Side-chain replacements in a minibinder against a RelE/ParE family toxin

The target was a type II toxin-antitoxin system RelE/ParE family toxin from Fimbriimonas ginsengisoli, possibly a single domain of the protein. Its binding site lay near the N terminus.

Target sequence: MEFRFDDPKLELLYSTGGGPLRTKLSEAIVRQFFKVVGNIDAATDERELRALKSRRFEKLSGDLAGRYSMRLNDQFRLVFKFDDKVLVIEEIKDYHR

Starting binder, 63 residues: SEEEEEEKEFREMIKYLEEARGMDGLSDDIKELIEYALNNQDITEPNFKFVRTLYEILKRELQ

Structure prediction before any mutation:
Amino acid sequence: MEFRFDDPKLELLYSTGGGPLRTKLSEAIVRQFFKVVGNIDAATDERELRALKSRRFEKLSGDLAGRYSMRLNDQFRLVFKFDDKVLVIEEIKDYHR
Amino acid sequence: SEEEEEEKEFREMIKYLEEARGMDGLSDDIKELIEYALNNQDITEPNFKFVRTLYEILKRELQ
């Protein structure tokens, strides 16, 4: 499906494999980030993303109302929104705290 | 040669990033990315790709 990044650090990590986030995030989280964005790229629409049980696609509430997440691991989630039919990736968020 | 043209392109993009670094109103994220690029100026495939991509992002956002 169509997607873009709202965070240039994430955009550069995805498109080049490099930048400051490569050294700040664990190798395991970087691998899961590439996999989740790959899932988004390959999906026809959000229903295919919702079908990925391990990703726990979730609508968020409170301060993040209108946002969604998918699991990277037990601690981190990819946070995104929809702008029309475009998925907008906003951040990698720590949910263990 | 093709290598000489790549080096010229890389140096032109680096010059653009140096000029952009001095601009007001850049986000902290963009400033961090520029400093990263300027500290990694070896002409290797990973650094060239990073510099080119950052250059393209800046041209898009500054227009």

The site comprised the target's helical residues P8, K9, E11, L12, S15, T16, P20, T23 and K24, with D7, G18 and G19 in loops. The binder faced it with helices 2 and 3. All structures and outcomes here were computed, and none was tested by experiment. Each trial made one replacement in the incumbent, the best design up to that point.

Trial 1. D to F at position 29, in binder helix 2, was predicted to diminish binding sharply. D29 had lain against the target's K9 and formed a salt bridge with it, close to the like-charged D7. The variant could not be placed reliably on the target, perhaps because the ring was too bulky. The starting design remained the incumbent.

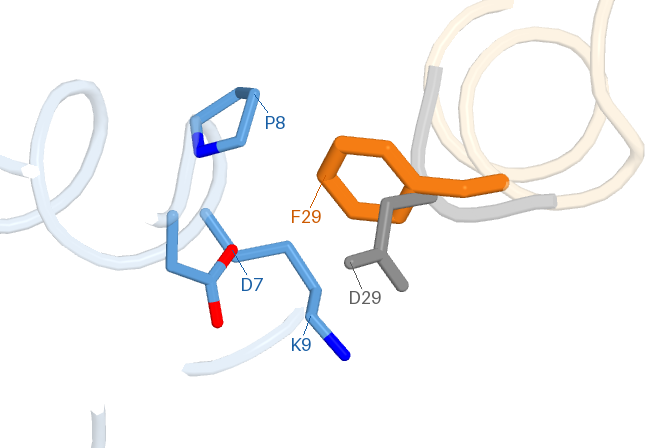
D to F at position 29, with the old side chain gray, the new one orange, and target D7, P8 and K9 blue. The close-ups each come from a single predicted structure, whose polar contacts are dashed; only those that persist from model to model count as bonds in the text.

Trial 2. K to L at position 49, in helix 3, was expected to enhance affinity, and it was kept. K49 had hydrogen-bonded to the backbone of target S15 and rested on T16. Leucine retained only the T16 contact, so the hydrogen bond appeared dispensable. A nonpolar side chain may have suited the threonine's methyl group.

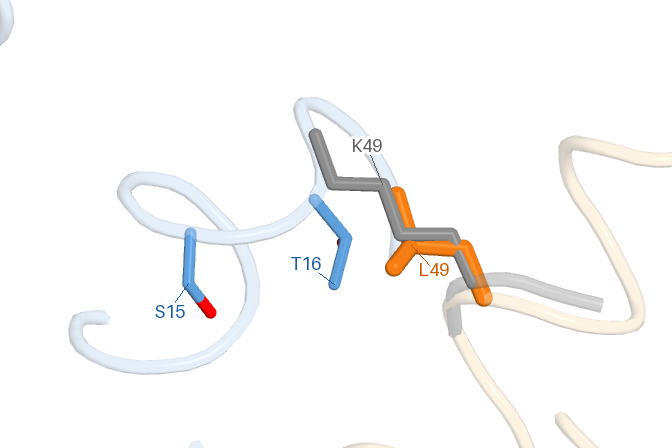
K to L at position 49, beside target S15 and T16.

Trial 3. E to R at position 5, in helix 1, left predicted binding essentially unchanged. Neither side chain made lasting contact with the target, which probably explained why reversing the charge mattered so little. The incumbent stood.

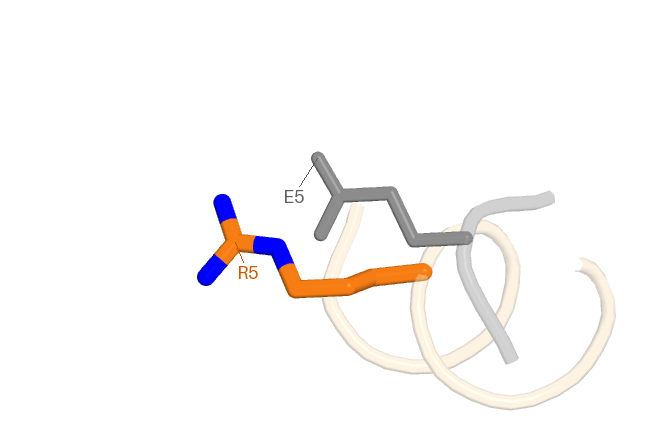
E to R at position 5, with no target residue near enough to draw.

Trial 4. D to P at position 24 had no clear effect on expected affinity. This binder loop position did not engage the target before or after. Proline restricts the backbone, which the loop apparently tolerated, but the replacement was not adopted.

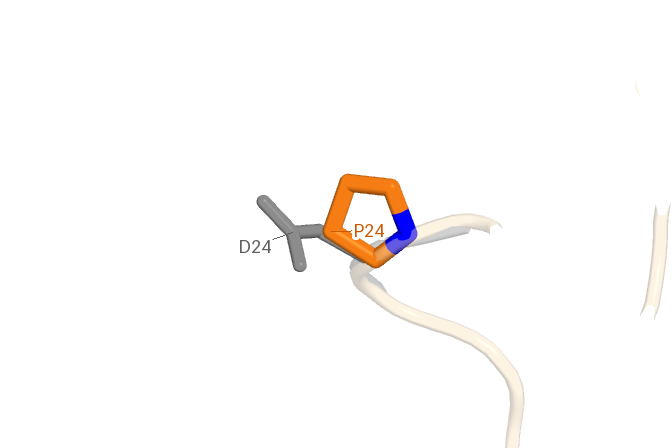
D to P at position 24, with no target residue close enough to show.

Trial 5. D to E at position 29 was expected to reduce affinity greatly, and it was discarded. Glutamate preserved the charge that had paired with target K9, yet no dependable complex emerged. Together with the phenylalanine result, this suggested little room for a side chain longer than aspartate.

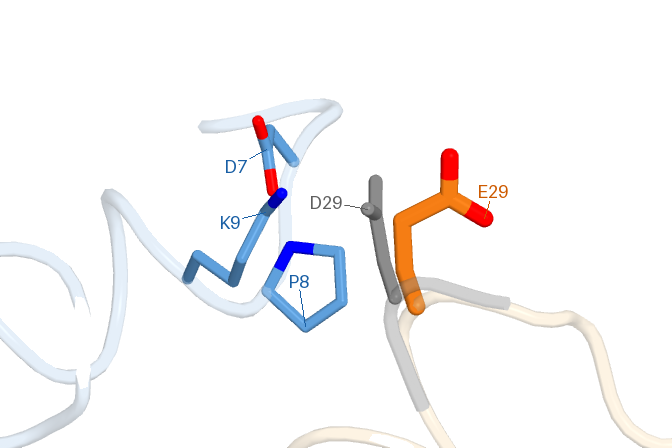
D to E at position 29, near target D7, P8 and K9.

Trial 6. L to V at position 33, in helix 2, was predicted to boost binding substantially, giving a new incumbent. Valine touched the same target residues as leucine: P8, K9, L12 and P20. Nearby, binder E32 gained packing against K9 while D29 lost it. The shorter side chain may have let the helix settle better, though these shifts hardly explained so large a gain.

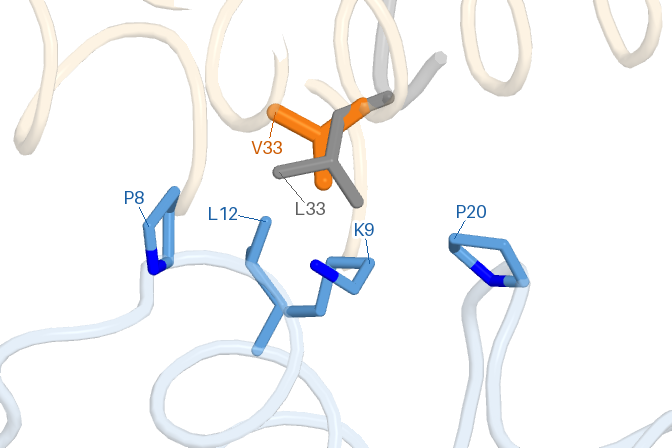
L to V at position 33, among target P8, K9, L12 and P20.

Trial 7. F to Q at position 50, in helix 3, brought a steep fall in predicted affinity. The ring had covered target L12, T16, G18 and G19, and without it the binding mode became uncertain. Glycines leave backbone exposed for a flat ring to lie on, a role that flexible, polar glutamine probably could not fill. F50 stayed.

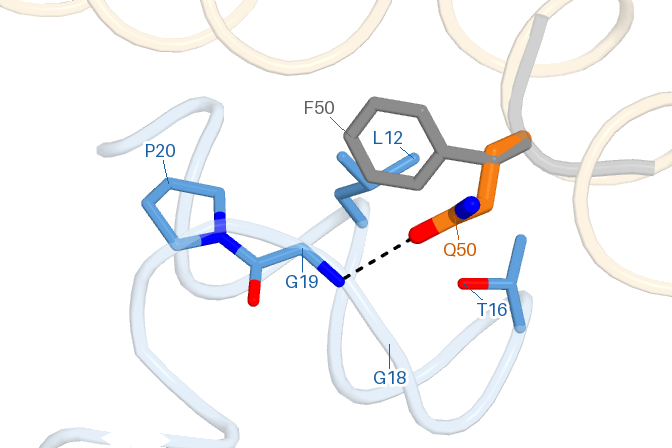
F to Q at position 50, facing target L12, T16, G18, G19 and P20.

Trial 8. S was carried forward after D to S at position 29 was predicted to boost binding. Aspartate had touched target P8 and paired with K9, but sat near the negative D7. Serine kept the P8 contact and hydrogen-bonded to D7 and K9. A small, neutral hydroxyl apparently fitted this tight spot while relieving charge repulsion.

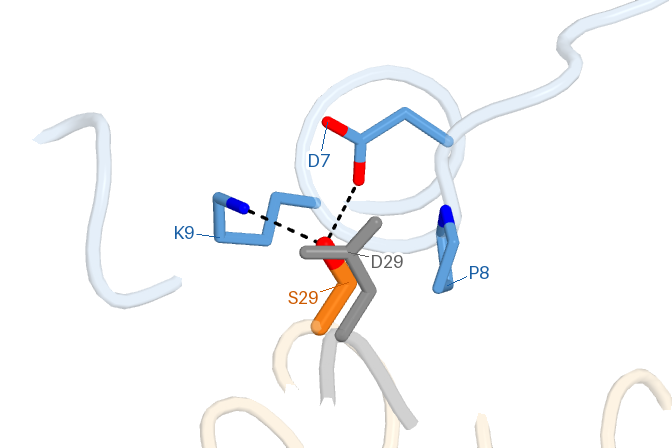
D to S at position 29, next to target D7, P8 and K9.

Trial 9. I to Q at position 30, in helix 2, was expected to enhance affinity and joined the incumbent. Isoleucine had leaned on target P8, whereas glutamine only grazed it. Binder E61 also came near the like-charged target E11. Neither change accounted for the improvement.

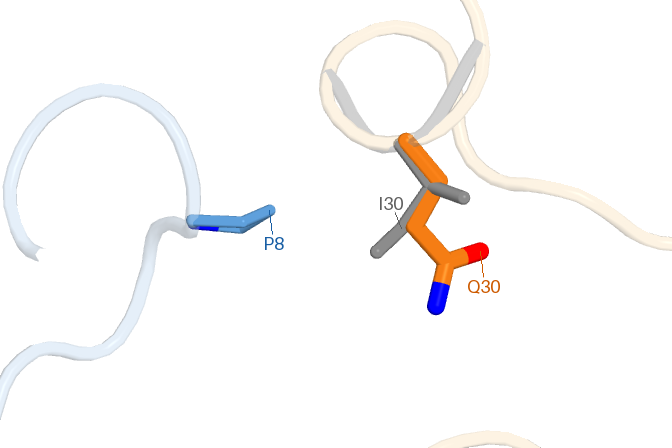
I to Q at position 30, beside target P8.

Trial 10. L to K at position 49 made little difference to predicted binding, so leucine remained. The restored lysine lay on target T16 as leucine had, without regaining the hydrogen bond to S15. Leucine's earlier advantage therefore seemed to depend on the surrounding design, which had since changed.

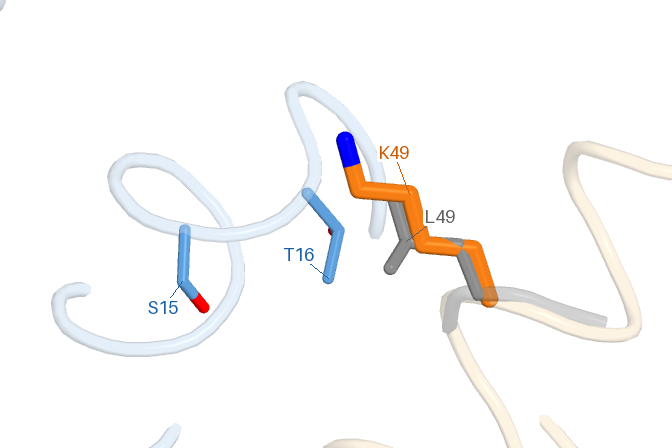
L to K at position 49, near target S15 and T16.

Trial 11. L to A at position 54, in helix 3, was predicted to diminish binding and was dropped. Leucine had pressed against target L12, which alanine scarcely reached. Binder F50 also lost its contacts with L12 and G19, and V33 its contact with P20. A new hydrogen bond from binder Y36 to the G19 backbone and new packing of I57 on P8 apparently failed to compensate for the looser fit around L12.

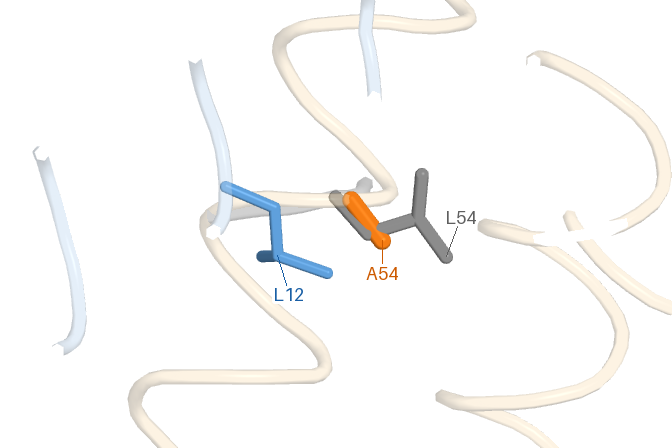
L to A at position 54, opposite target L12.

Trial 12. E to K at position 32, in helix 2, was expected to reduce affinity severely. Glutamate had lain against target K9 and P20 and formed salt bridges with K9 and K24. The variant found no convincing placement, plausibly because those target lysines repelled the added positive charge. The incumbent was retained.

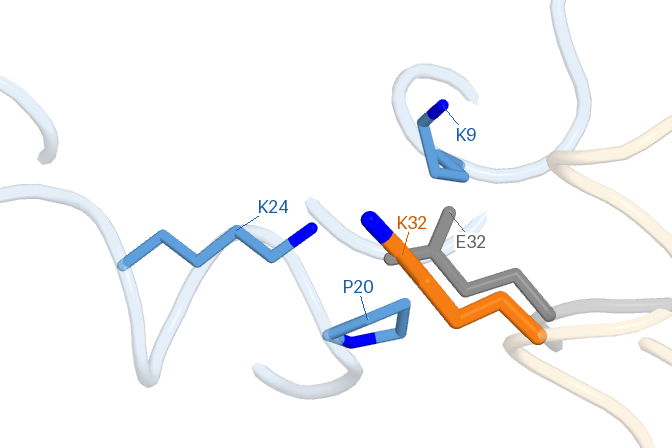
E to K at position 32, with the variant laid onto the earlier design's pose beside target K9, P20 and K24.

Trial 13. F to Y at position 50 left expected affinity about level, and phenylalanine stayed. Tyrosine still covered target L12, G18 and G19, although its position no longer contacted T16 and binder E32 slipped off P20. Set against the glutamine result, this pointed to the aromatic ring as the useful feature.

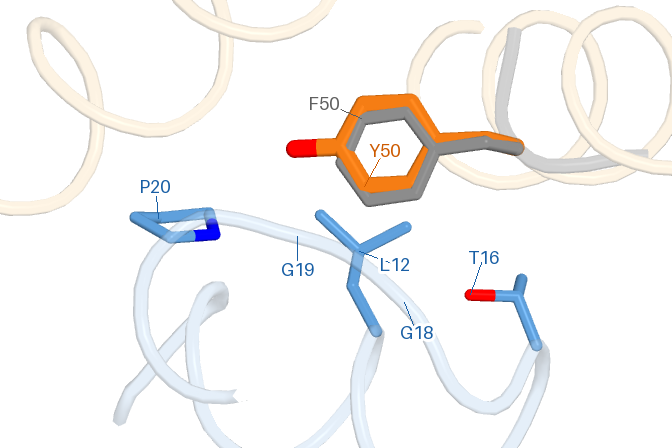
F to Y at position 50, over target L12, T16, G18, G19 and P20.

Trial 14. Y to K at position 36, in helix 2, was predicted to diminish binding drastically and was rejected. Tyrosine had rested on target G19 and P20, and the lysine variant yielded no trustworthy complex. Aromatic rings stack well against proline, and a flexible, charged chain was probably a poor substitute.

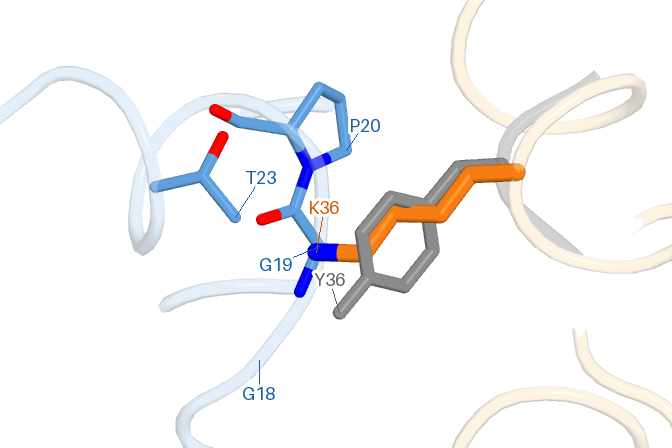
Y to K at position 36, with the variant laid onto the earlier design's pose near target G18, G19, P20 and T23.

Trial 15. I to V at position 57, in helix 3, produced no appreciable shift in predicted binding. Both side chains met target E11 and L12, so the smaller one seemed sufficient, even though binder E32 lost contact with P20 and V33 with L12. The incumbent kept isoleucine.

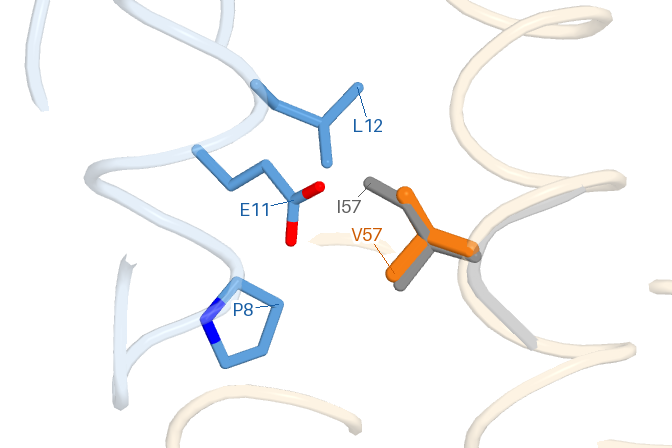
I to V at position 57, near target P8, E11 and L12.

Trial 16. E to Q at position 32 was roughly neutral for expected affinity and was not taken up. Glutamine still touched target K9, but lost the P20 contact and the salt bridges to K9 and K24. Those bridges thus looked optional, suggesting that lysine had failed here through repulsion more than through their loss.

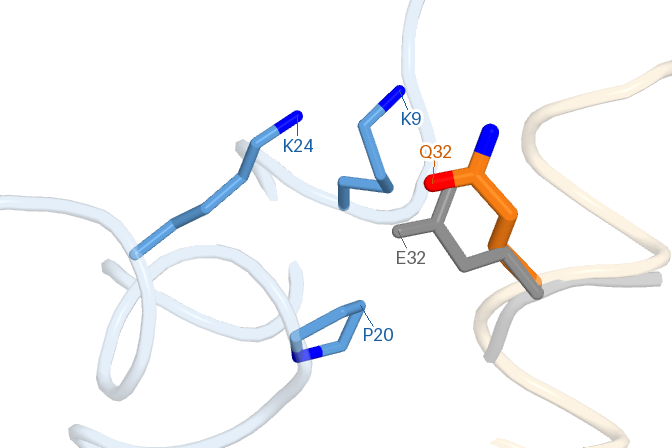
E to Q at position 32, beside target K9, P20 and K24.

Trial 17. Y to F at position 36 kept predicted binding much as it was, and tyrosine remained. Phenylalanine preserved the contacts with target G19 and P20 and also reached T23. The ring appeared to matter here, and the hydroxyl very little.

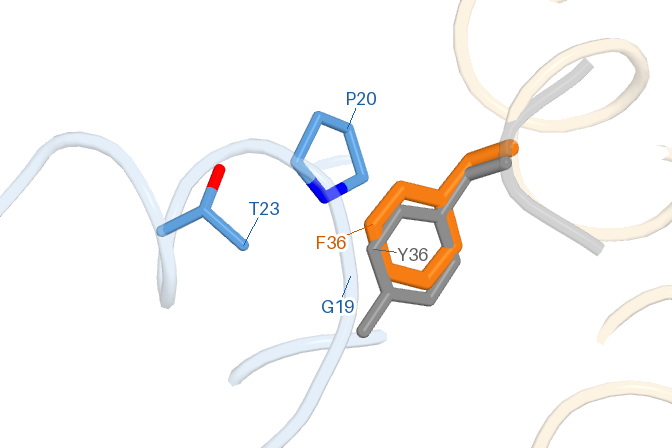
Y to F at position 36, against target G19, P20 and T23.

The best design was the incumbent from trial 9, carrying D to S at position 29, I to Q at position 30, L to V at position 33 and K to L at position 49. Its interface was modelled with confidence, and it was expected to bind far better than the starting design.

Final sequence: SEEEEEEKEFREMIKYLEEARGMDGLSDSQKEVIEYALNNQDITEPNFLFVRTLYEILKRELQ

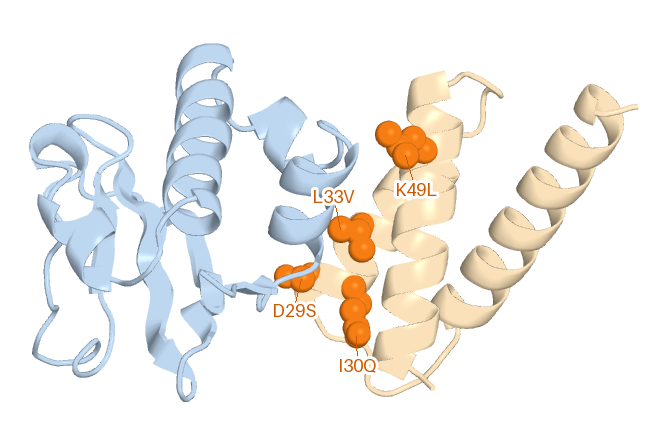
The final complex, with the target pale blue, the binder pale orange, and side chains that differ from the start as orange spheres.

Overall, the predictions favored nonpolar packing around target L12, supplied by binder V33, F50, T53, L54 and I57. Position 33 did much better with valine than leucine, position 54 suffered when cut to alanine, and position 57 accepted isoleucine or valine. Positions 36 and 50 wanted aromatic rings, either F or Y, over the target's G18 to P20 stretch. Lysine at 36 and glutamine at 50 were choices to avoid.

At the charged edge, the predictions favored a small, neutral hydrogen-bonding residue at binder position 29, facing target D7 and K9, and strongly disfavored the larger E and F. Position 32 accepted glutamate or glutamine near target K9 and K24, but not lysine. Glutamine was preferred at 30 for unclear reasons, and leucine's edge at 49 depended on context. Binder R60 paired with target E11, but neither it nor T53 was varied, so their importance remained untested.